A binder at this site on a heme-binding protein from Pseudomonadota faced a mixed surface. Exposed leucine and isoleucine side chains lay among carboxylates and polar loops, so the problem was to cover the nonpolar patches without leaving nearby charges and backbone groups short of partners. All structures and binding outcomes here were computational estimates, and none was measured.

Target sequence: MATKPVPHQNPYGERISLELAKQIAEAGEVFATKMGWNATICICDDGGHPVLLHRMSNGQFGSVELTLAKAYGATAFRRSTGIFHDDLAAGKFNTFWHLRQEAAIPLEGGYPIIVGGKVIGGIGVSGVGAAGLADGDSQVALAALEVVKGK

Starting nanobody sequence: AVQLQASGGGFVQPGGSLRLSCAASGFRIIYYNMGWFRQAPGKEREFVSAIEPAPSLTYYADSVKGRFTISRDNSKNTVYLQMNSLRAEDTATYYCAATAGLDVGDPGAQDYWGQGTQVTVSS

Predicted starting complex, target first:
């Protein structure tokens, strides 16, 4: 009998500090500025509650709610929200998307924040994809998260 | 359709080097943990290396630390394995894999697998 391996998931850790959240958001804003992009960035804690939300001055405000949802979904499910997007595009979990999409927004740009092997929060980024860039929100998130490398 | 295409294998002398490539299509590697596994004839598939999407943390099996380097090029949707100081025991079919889960070293936890590429280290 083939045994199904049990996924190993990073446990939740001590919630992210405001100080670290600010460093992550600034790194994302610096990157977005270099690229000429207007991003909205949210950092949430390990319970999915926002610690900060920064909308760059020329950012569309429609991104605010999406960004909150991306940070939440990435933290709640401990994985990139881009996976939810791919699942939806592939026709997976159709009933879930009709009934419960608010828990796992199917838009790329959300990532868990992992420090010391533990999920301490999440980041969401929105507004770059509106410029026709397929992974722009994720690019900003990935640049932001380099701040926690090695921690 | 999801596809992981591994390439770069070959025949090499002990002490030599090879660079493996794994090009992904049908999904973006920036969402997944990407990894390399290997399987010698008659043996179980074993973990070699993995790289997280954010931050780009890397992991290595003890047997390859210091000799192998995993990397990724997100713009090309491709993962690489630079293999230096190759030994006869590195002879195997090498597979790239992807998982959304956190169990990066477990062959049974991978969501997608590529076709293998053969690496043969022999004098």
């Amino acid at each position: 009998m083939a045994t199904k391996p049990v996924p190993h998931q990073n446990p939740y850790g001590e919630r992210i500090s405001l100080e670290l959240a600010k460093q992550i958001a600034e790194a994302g804003e610096v990157f977005a500025t270099k690229m000429g992009w207007n991003a909205t960035i949210c950092i949430c804690d390990d319970g999915g509650h926002p610690v900060l939300l920064h909308r760059m001055s020329n950012g569309q405000f429609g991104s605010v709610e999406l960004t909150l949802a991306k940070a939440y979904g990435a933290t709640a499910f401990r994985r990139s929200t881009g996976i939810f997007h791919d699942d939806l595009a592939a026709g997976k979990f159709n009933t879930f998307w009709h009934l419960r999409q608010e828990a796992a927004i199917p838009l790329e740009g959300g990532y868990p924040i992992i420090v010391g092997g533990k999920v301490i929060g999440g980041i969401g980024v929105s507004g770059v994809g509106a410029a026709g860039l397929a992974d722009g929100d994720s690019q900003v998130a990935l640049a932001a998260l380099e701040v926690v490398k090695g921690k | 359709a999801v596809q992981l295409q591994a390439s770069g294998g070959g025949f090499v002398q002990p002490g030599g080097s090879l660079r493996l490539s794994c090009a992904a299509s049908g999904f973006r590697i920036i969402y997944y943990n990407m990894g390399w596994f290997r399987q010698a004839p008659g043996k179980e598939r074993e973990f070699v290396s993995a790289i997280e999407p954010a931050p780009s943390l890397t992991y290595y099996a003890d047997s390859v630390k210091g000799r192998f380097t995993i990397s990724r090029d997100n713009s090309k949707n491709t993962v690489y394995l630079q293999m230096n100081s190759l030994r006869a025991e590195d002879t195997a079919t090498y597979y790239c894999a992807a998982t959304a889960g956190l169990d990066v070293g477990d062959p049974g936890a991978q969501d997608y697998w590529g076709q293998g590429t053969q690496v043969t280290v022999s004098s």

Residues were numbered sequentially along each chain, with no antibody scheme. In the starting model, the binder's CDR1 lay against target Ile83, Tyr111 and Asp135, CDR2 met the helix carrying Leu142 and Leu145, and CDR3 reached the loop from His8 to Asn10. Each variant was built on the current lead and compared with it.

The A54V swap changed a CDR2 alanine that rested against target Leu142 and Leu145. When modeled, it appeared to impair binding, and the starting design stayed. The variant could not be placed on the target with confidence, but valine's branched side chain may have been too bulky so close to the helix.

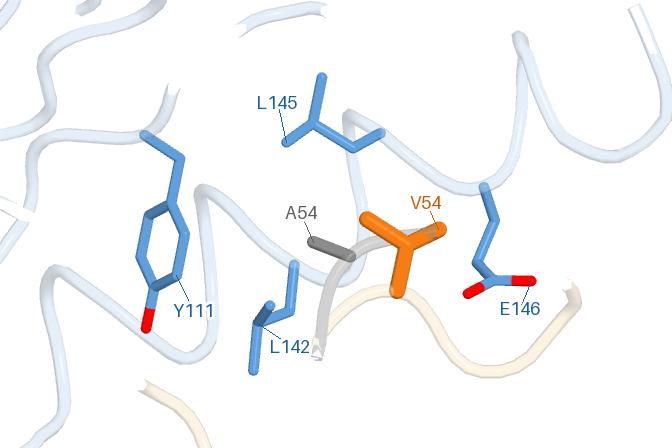
A54V is laid onto the earlier design's pose, with the old side chain gray, the new one orange, and target Tyr111, Leu142, Leu145 and Glu146 blue. Throughout, dashed lines are the polar contacts of just the one model drawn; the text counts only contacts that most of the models share.

A109V altered a CDR3 alanine that only grazed target Pro5. With valine installed, the nanobody was predicted to be a superior binder, and it became the current lead. Val109 made no consistent contact with the target, so the contacts did not explain the gain. An effect on the shape of CDR3 was one possibility.

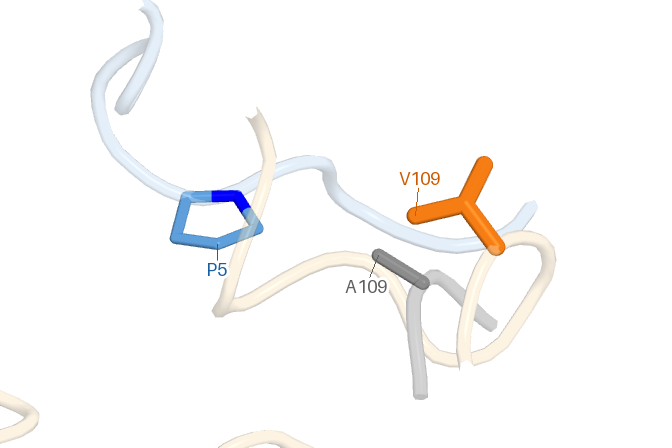
A109V is shown with target Pro5.

Y32K replaced a CDR1 tyrosine that lay against target Ile83. The modeled complex held together far less tightly than that of the current lead, and the swap was dropped. No reliable pose emerged. An aromatic ring can cover an exposed isoleucine, and a flexible, charged lysine was probably a poor substitute.

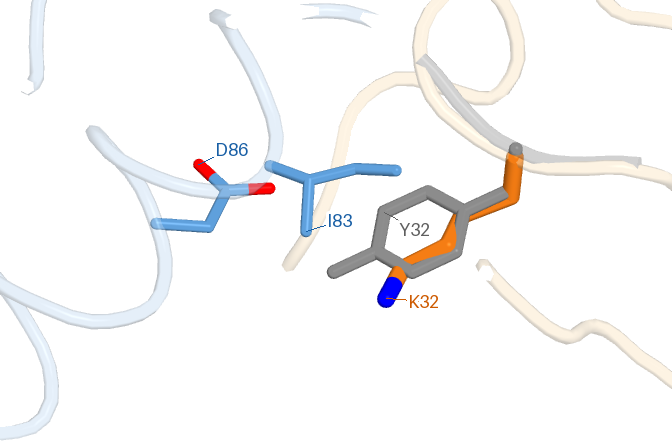
Y32K is overlaid on the earlier design's pose beside target Ile83 and Asp86.

F27L+Y31A changed two CDR1 residues: Phe27 brushed target Asp86, while Tyr31 sat against Gly82, Asp86 and Glu108. With both swaps, the binder was predicted to grip the target worse, and neither was kept. The pose was uncertain. Losing the broad tyrosine contact was a plausible cause, although the two effects could not be separated.

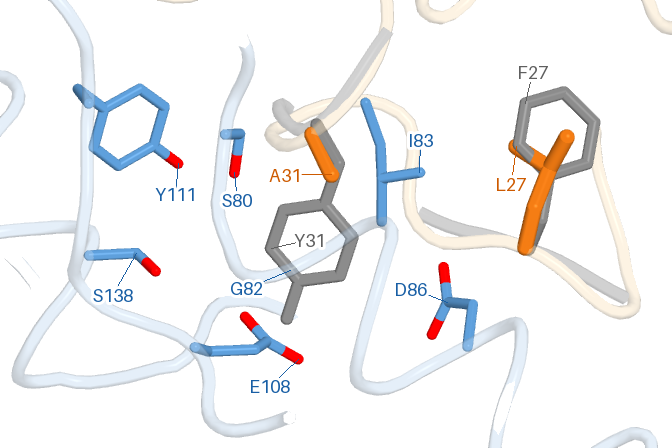
F27L+Y31A is shown with target residues including Gly82, Ile83, Asp86 and Glu108.

Y31Q+L102N changed the same tyrosine together with CDR3 Leu102, which leaned on target Gln9. The computed outcome was a decline in binding, so the current lead stood. The model settled on no dependable pose. Both swaps put a polar amide in place of a more hydrophobic group, which may have cost packing at either position or both.

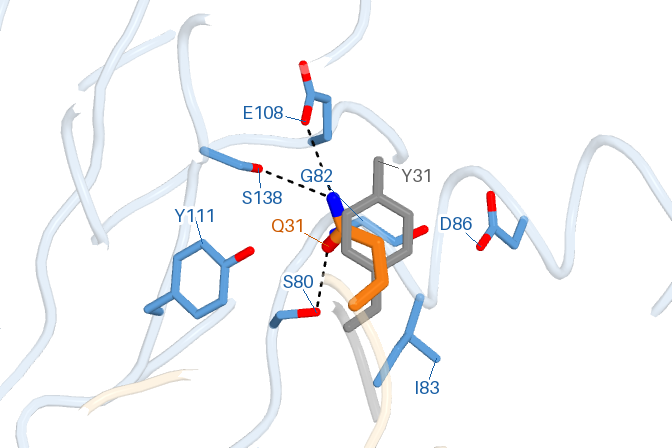
Y31Q is shown near target Ser80, Gly82, Ile83, Asp86 and Glu108.

L57E replaced a CDR2 leucine that scarcely reached target Gly150. Binding was expected to increase, and the variant became the current lead. Glu57 lay against target Lys149 and hydrogen-bonded to the Gly150 backbone. Elsewhere, binder Pro55 gained contact with Glu146, while binder Arg28 lost its packing against Asp135. A carboxylate probably suited this lysine-bearing loop better than a leucine with little to cover.

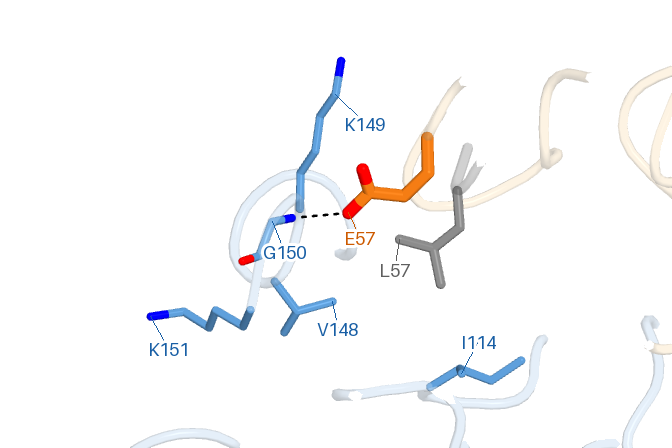
L57E is shown with target Ile114, Val148, Lys149, Gly150 and Lys151.

A54W returned to binder Ala54, now nestled against target Tyr111, Leu142 and Leu145. In the model, the swap appeared to impair binding severely, and it was discarded. No trustworthy pose was found. Together with the valine result, this suggested a tight space with room for a methyl group and little more.

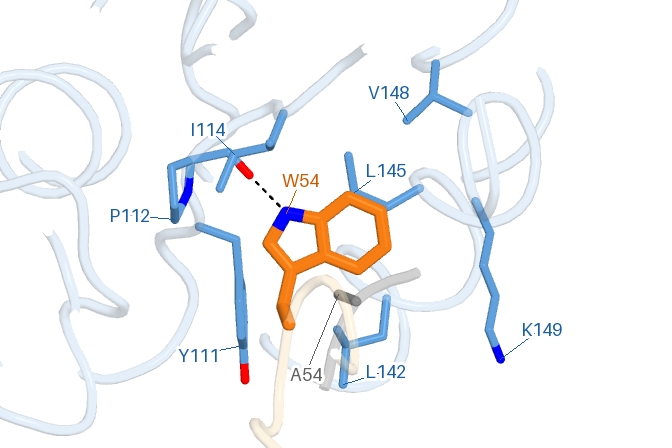
A54W is shown among target residues including Tyr111, Ile114, Leu142 and Leu145.

S56Y replaced a CDR2 serine that made backbone hydrogen bonds to target Glu146 and Lys149, plus a side-chain bond to Glu146. With tyrosine installed, the nanobody was predicted to be a far inferior binder, and serine stayed. The variant had no well-defined pose. Tyrosine carries its hydroxyl much farther from the backbone, so it probably could not reproduce that compact network.

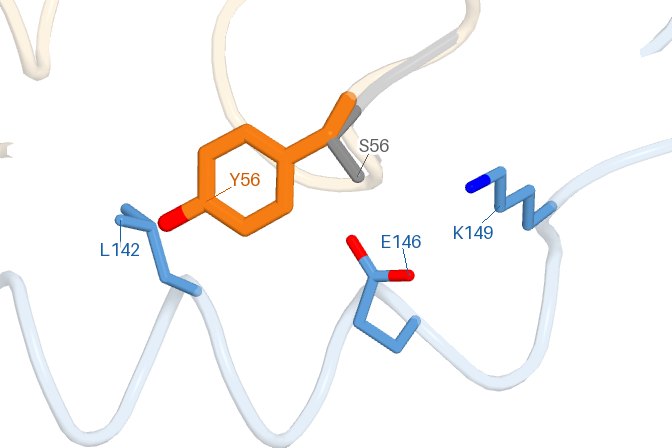
S56Y is laid onto the earlier design's pose beside target Leu142, Glu146 and Lys149.

S56K put lysine in place of the same hydrogen-bonding serine. The computed complex was far weaker than that of the current lead, which was retained. Lys56 only skimmed target Glu146, the hydrogen bonds were gone, and binder Ala54 lost contact with Tyr111. A positive charge near the glutamate apparently could not replace the close fit of a small hydroxyl-bearing residue.

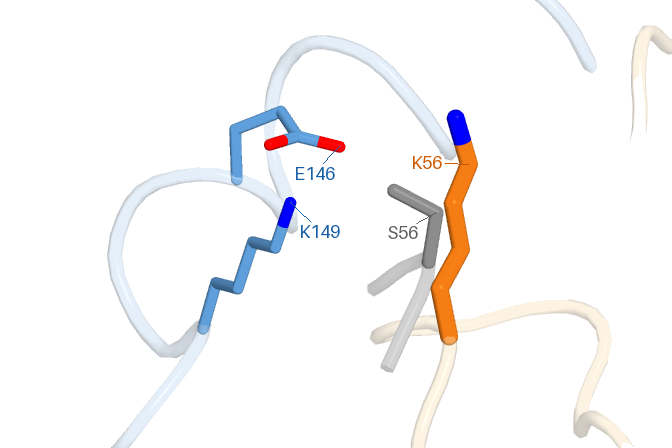
S56K is shown with target Glu146 and Lys149.

P53V+G101N changed CDR2 Pro53, which lightly touched target Tyr111 and Leu142, and CDR3 Gly101, which grazed His8. This binder was predicted to grip the target better, and both swaps were carried forward. The pose shifted, with Asn101 settling against His8 while Val53 kept the same faint contacts. Binder Leu102 traded target Gln9 for Ile114, and binder Ala54 lost its packing against Tyr111. Replacing proline and glycine alters backbone freedom, so either swap could have reseated the loops.

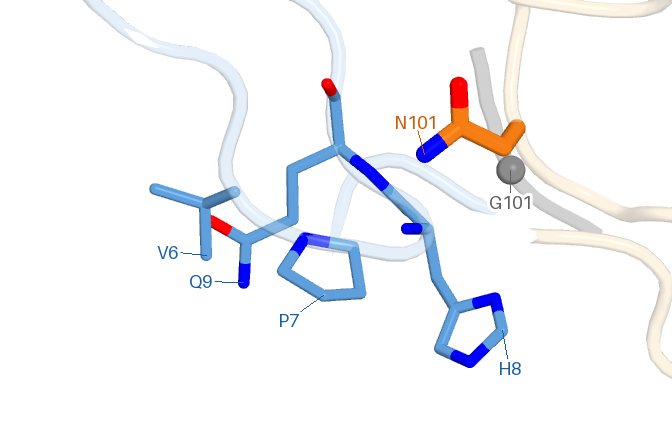
G101N is shown beside target Val6, Pro7, His8 and Gln9.

N101Y replaced the new asparagine that rested on target His8. Binding was expected to stay about level, and the current lead was unchanged. Tyr101 made only a glancing contact with target Asn10, which suggested that packing against His8 was dispensable.

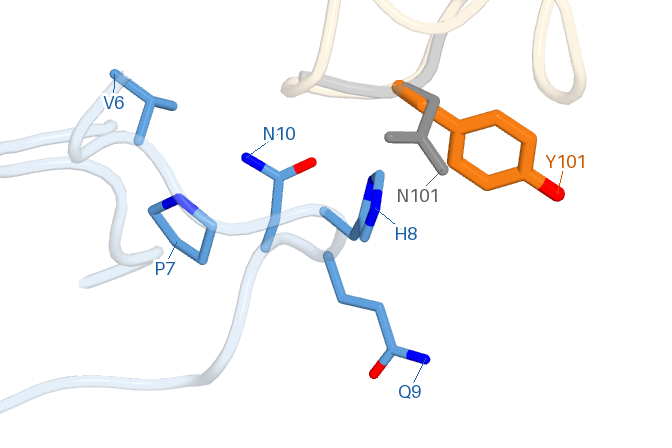
N101Y is shown with the target stretch from Val6 to Asn10.

N101T placed threonine at the same contact with target His8. As modeled, it appeared to leave binding essentially unaffected, and it was not adopted. Thr101 also lay against His8, so one small polar residue seemed able to stand in for another.

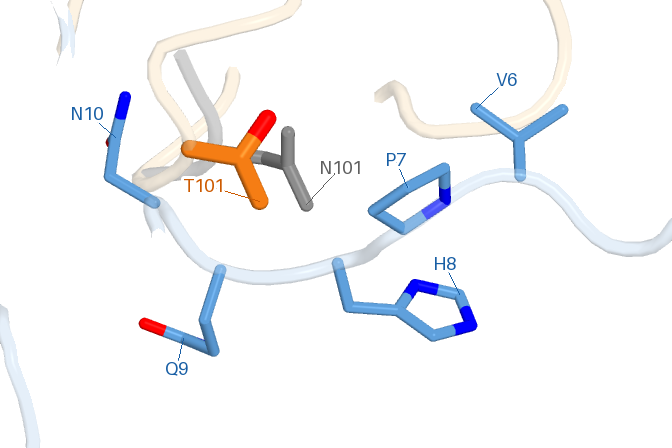
N101T is shown with target Val6, Pro7, His8, Gln9 and Asn10.

N101S shortened the binder side chain that met target His8. With serine installed, the nanobody was predicted to be a roughly equivalent binder, and Asn101 remained. Ser101 hardly reached His8. Similar results for four different side chains implied that this position demanded little, although they did not reveal whether removing the original glycine had mattered.

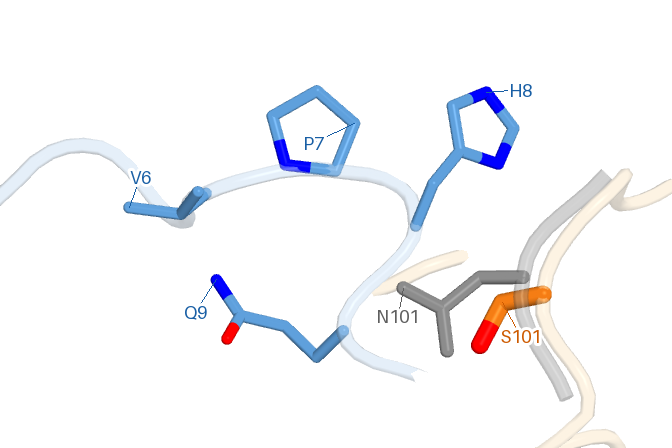
N101S is shown beside target Val6, Pro7, His8 and Gln9.

P55R replaced a CDR2 proline seated against target Glu146, Val148 and Lys149. The modeled complex was much less tight than that of the current lead, and proline was kept. In a shifted pose, Arg55 hydrogen-bonded to the backbones of target Ile114 and Lys151 and lay against Ile114, Val148 and Lys149. However, binder Ala54 lost Leu145, and binder Ser56 lost its backbone bond to Glu146. Proline's rigid ring probably positioned these neighbors, and the new contacts did not seem to compensate.

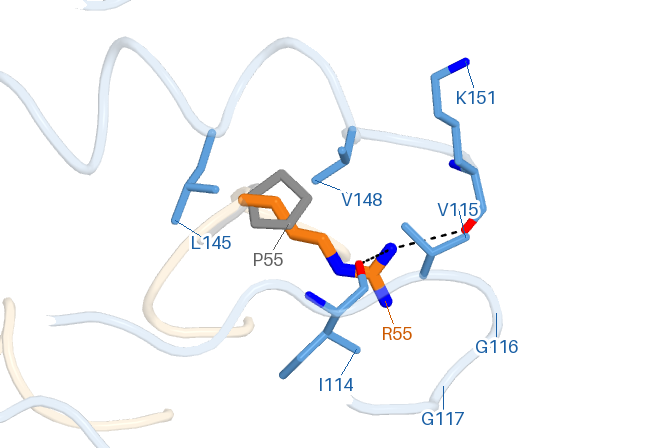
P55R is shown with target residues including Ile114, Leu145, Val148 and Lys151.

F27H changed the CDR1 phenylalanine that brushed target Asp86. With histidine, the binder was predicted to grip the target about the same, and the swap was left out. His27 made fuller contact with Asp86, while binder Leu102 lost its packing against Ile114. These changes may have offset each other, or both may have been minor.

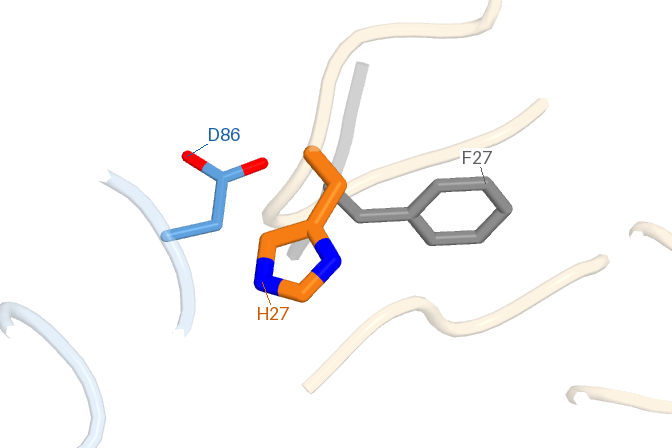
F27H is shown with target Asp86.

L102V shortened a CDR3 leucine that by now touched target Asn10, Ile114 and Gly117. The computed outcome was an improvement in binding, and the variant became the current lead. Val102 kept all three contacts, and the backbones of binder Val102 and Ala100 each gained a hydrogen bond to Asn10. The shorter side chain probably let the loop approach more closely while still covering Ile114.

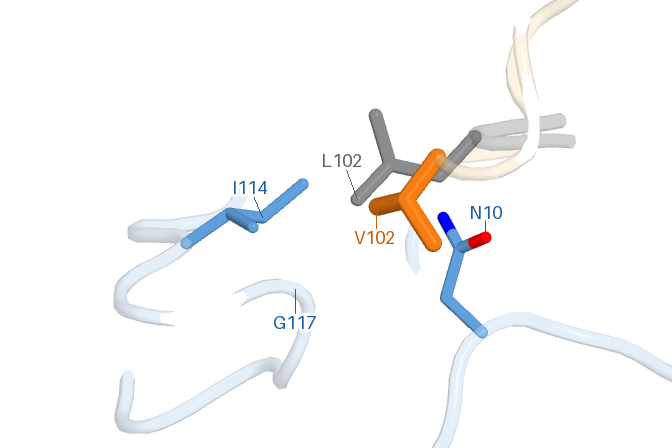
L102V is shown with target Asn10, Ile114 and Gly117.

E57K+V102L changed binder Glu57, which engaged target Lys149 and Gly150, and Val102, which met Asn10, Ile114 and Gly117. Binding was expected to decrease, and the current lead stood. Lys57 had no lasting target contact, possibly because Lys149 repelled it. Leu102 still touched Asn10 and Ile114, but both backbone bonds to Asn10 disappeared. Since restoring leucine undid an earlier gain, the cost of the charge reversal alone was unclear.

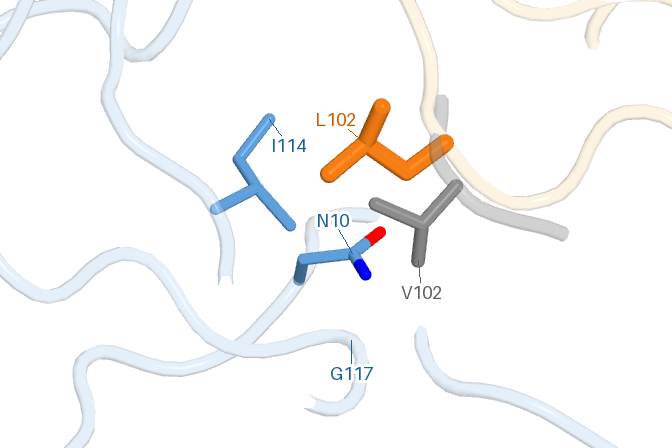
V102L is shown beside target Asn10, Ile114 and Gly117.

R28L replaced the CDR1 arginine that formed a salt bridge with target Asp135. When modeled, it appeared to impair binding, and arginine was retained. Leu28 merely grazed target Asp86, although binder Ile30 gained contact with Leu142. The likely cost was the lost charge pair, which a hydrocarbon side chain could not supply on this acidic surface.

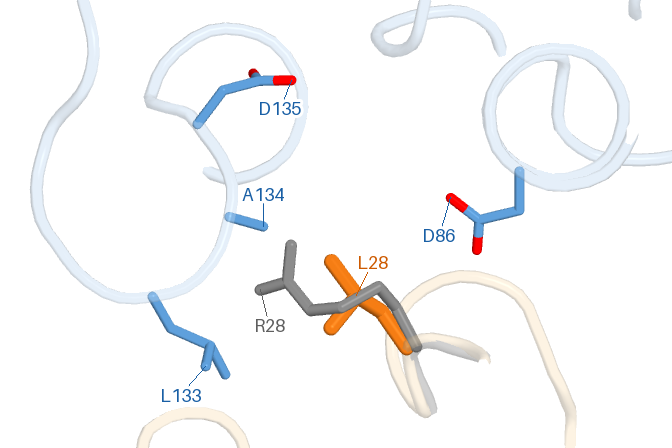
R28L is shown with target Asp86, Leu133, Ala134 and Asp135.

The best design overall carried P53V+L57E+G101N+L102V+A109V. It was predicted to bind far better than the starting nanobody, and its interface was modeled with confidence.

Final nanobody sequence: AVQLQASGGGFVQPGGSLRLSCAASGFRIIYYNMGWFRQAPGKEREFVSAIEVAPSETYYADSVKGRFTISRDNSKNTVYLQMNSLRAEDTATYYCAATANVDVGDPGVQDYWGQGTQVTVSS

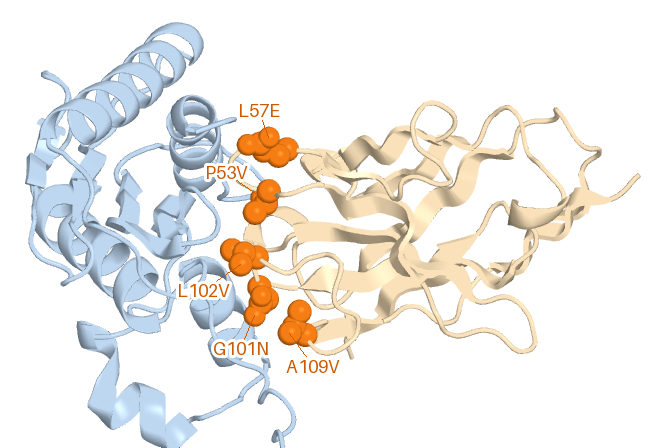
The whole final complex is shown with the target pale blue, the binder pale orange, and the side chains that differ from the start as orange spheres.

Overall, the predictions favored an interface shared among all three binder loops. In CDR1, they favored a positive residue at 28 to pair with target Asp135 and an aromatic ring at 32 to cover Ile83. Binder Tyr31 spread across target Ser80, Gly82, Ile83, Asp86 and Glu108, though it was only ever changed alongside another residue. Binder Ile30, never varied, supplied a backbone hydrogen bond to Tyr111.

In CDR2, the models preferred compact residues along the target helix: alanine at 54 against Leu145, proline at 55 against Glu146, Val148 and Lys149, and serine at 56 to hydrogen-bond with Glu146. Glutamate at 57 suited the adjoining Lys149 and Gly150. Binder Val53 rested on Leu142 in the final model, but its contribution was never isolated. In CDR3, a short hydrophobic valine at 102 covered target Ile114 and allowed backbone bonds to Asn10. Position 101 tolerated several side chains, and valine at 109 was favored without a clear structural reason.

The predictions argued against added bulk at binder positions 54 and 56, long cationic side chains at 32, 55 and 56, and removal of the charge at 28. They also cautioned against gaining contacts at one residue by unseating its neighbors.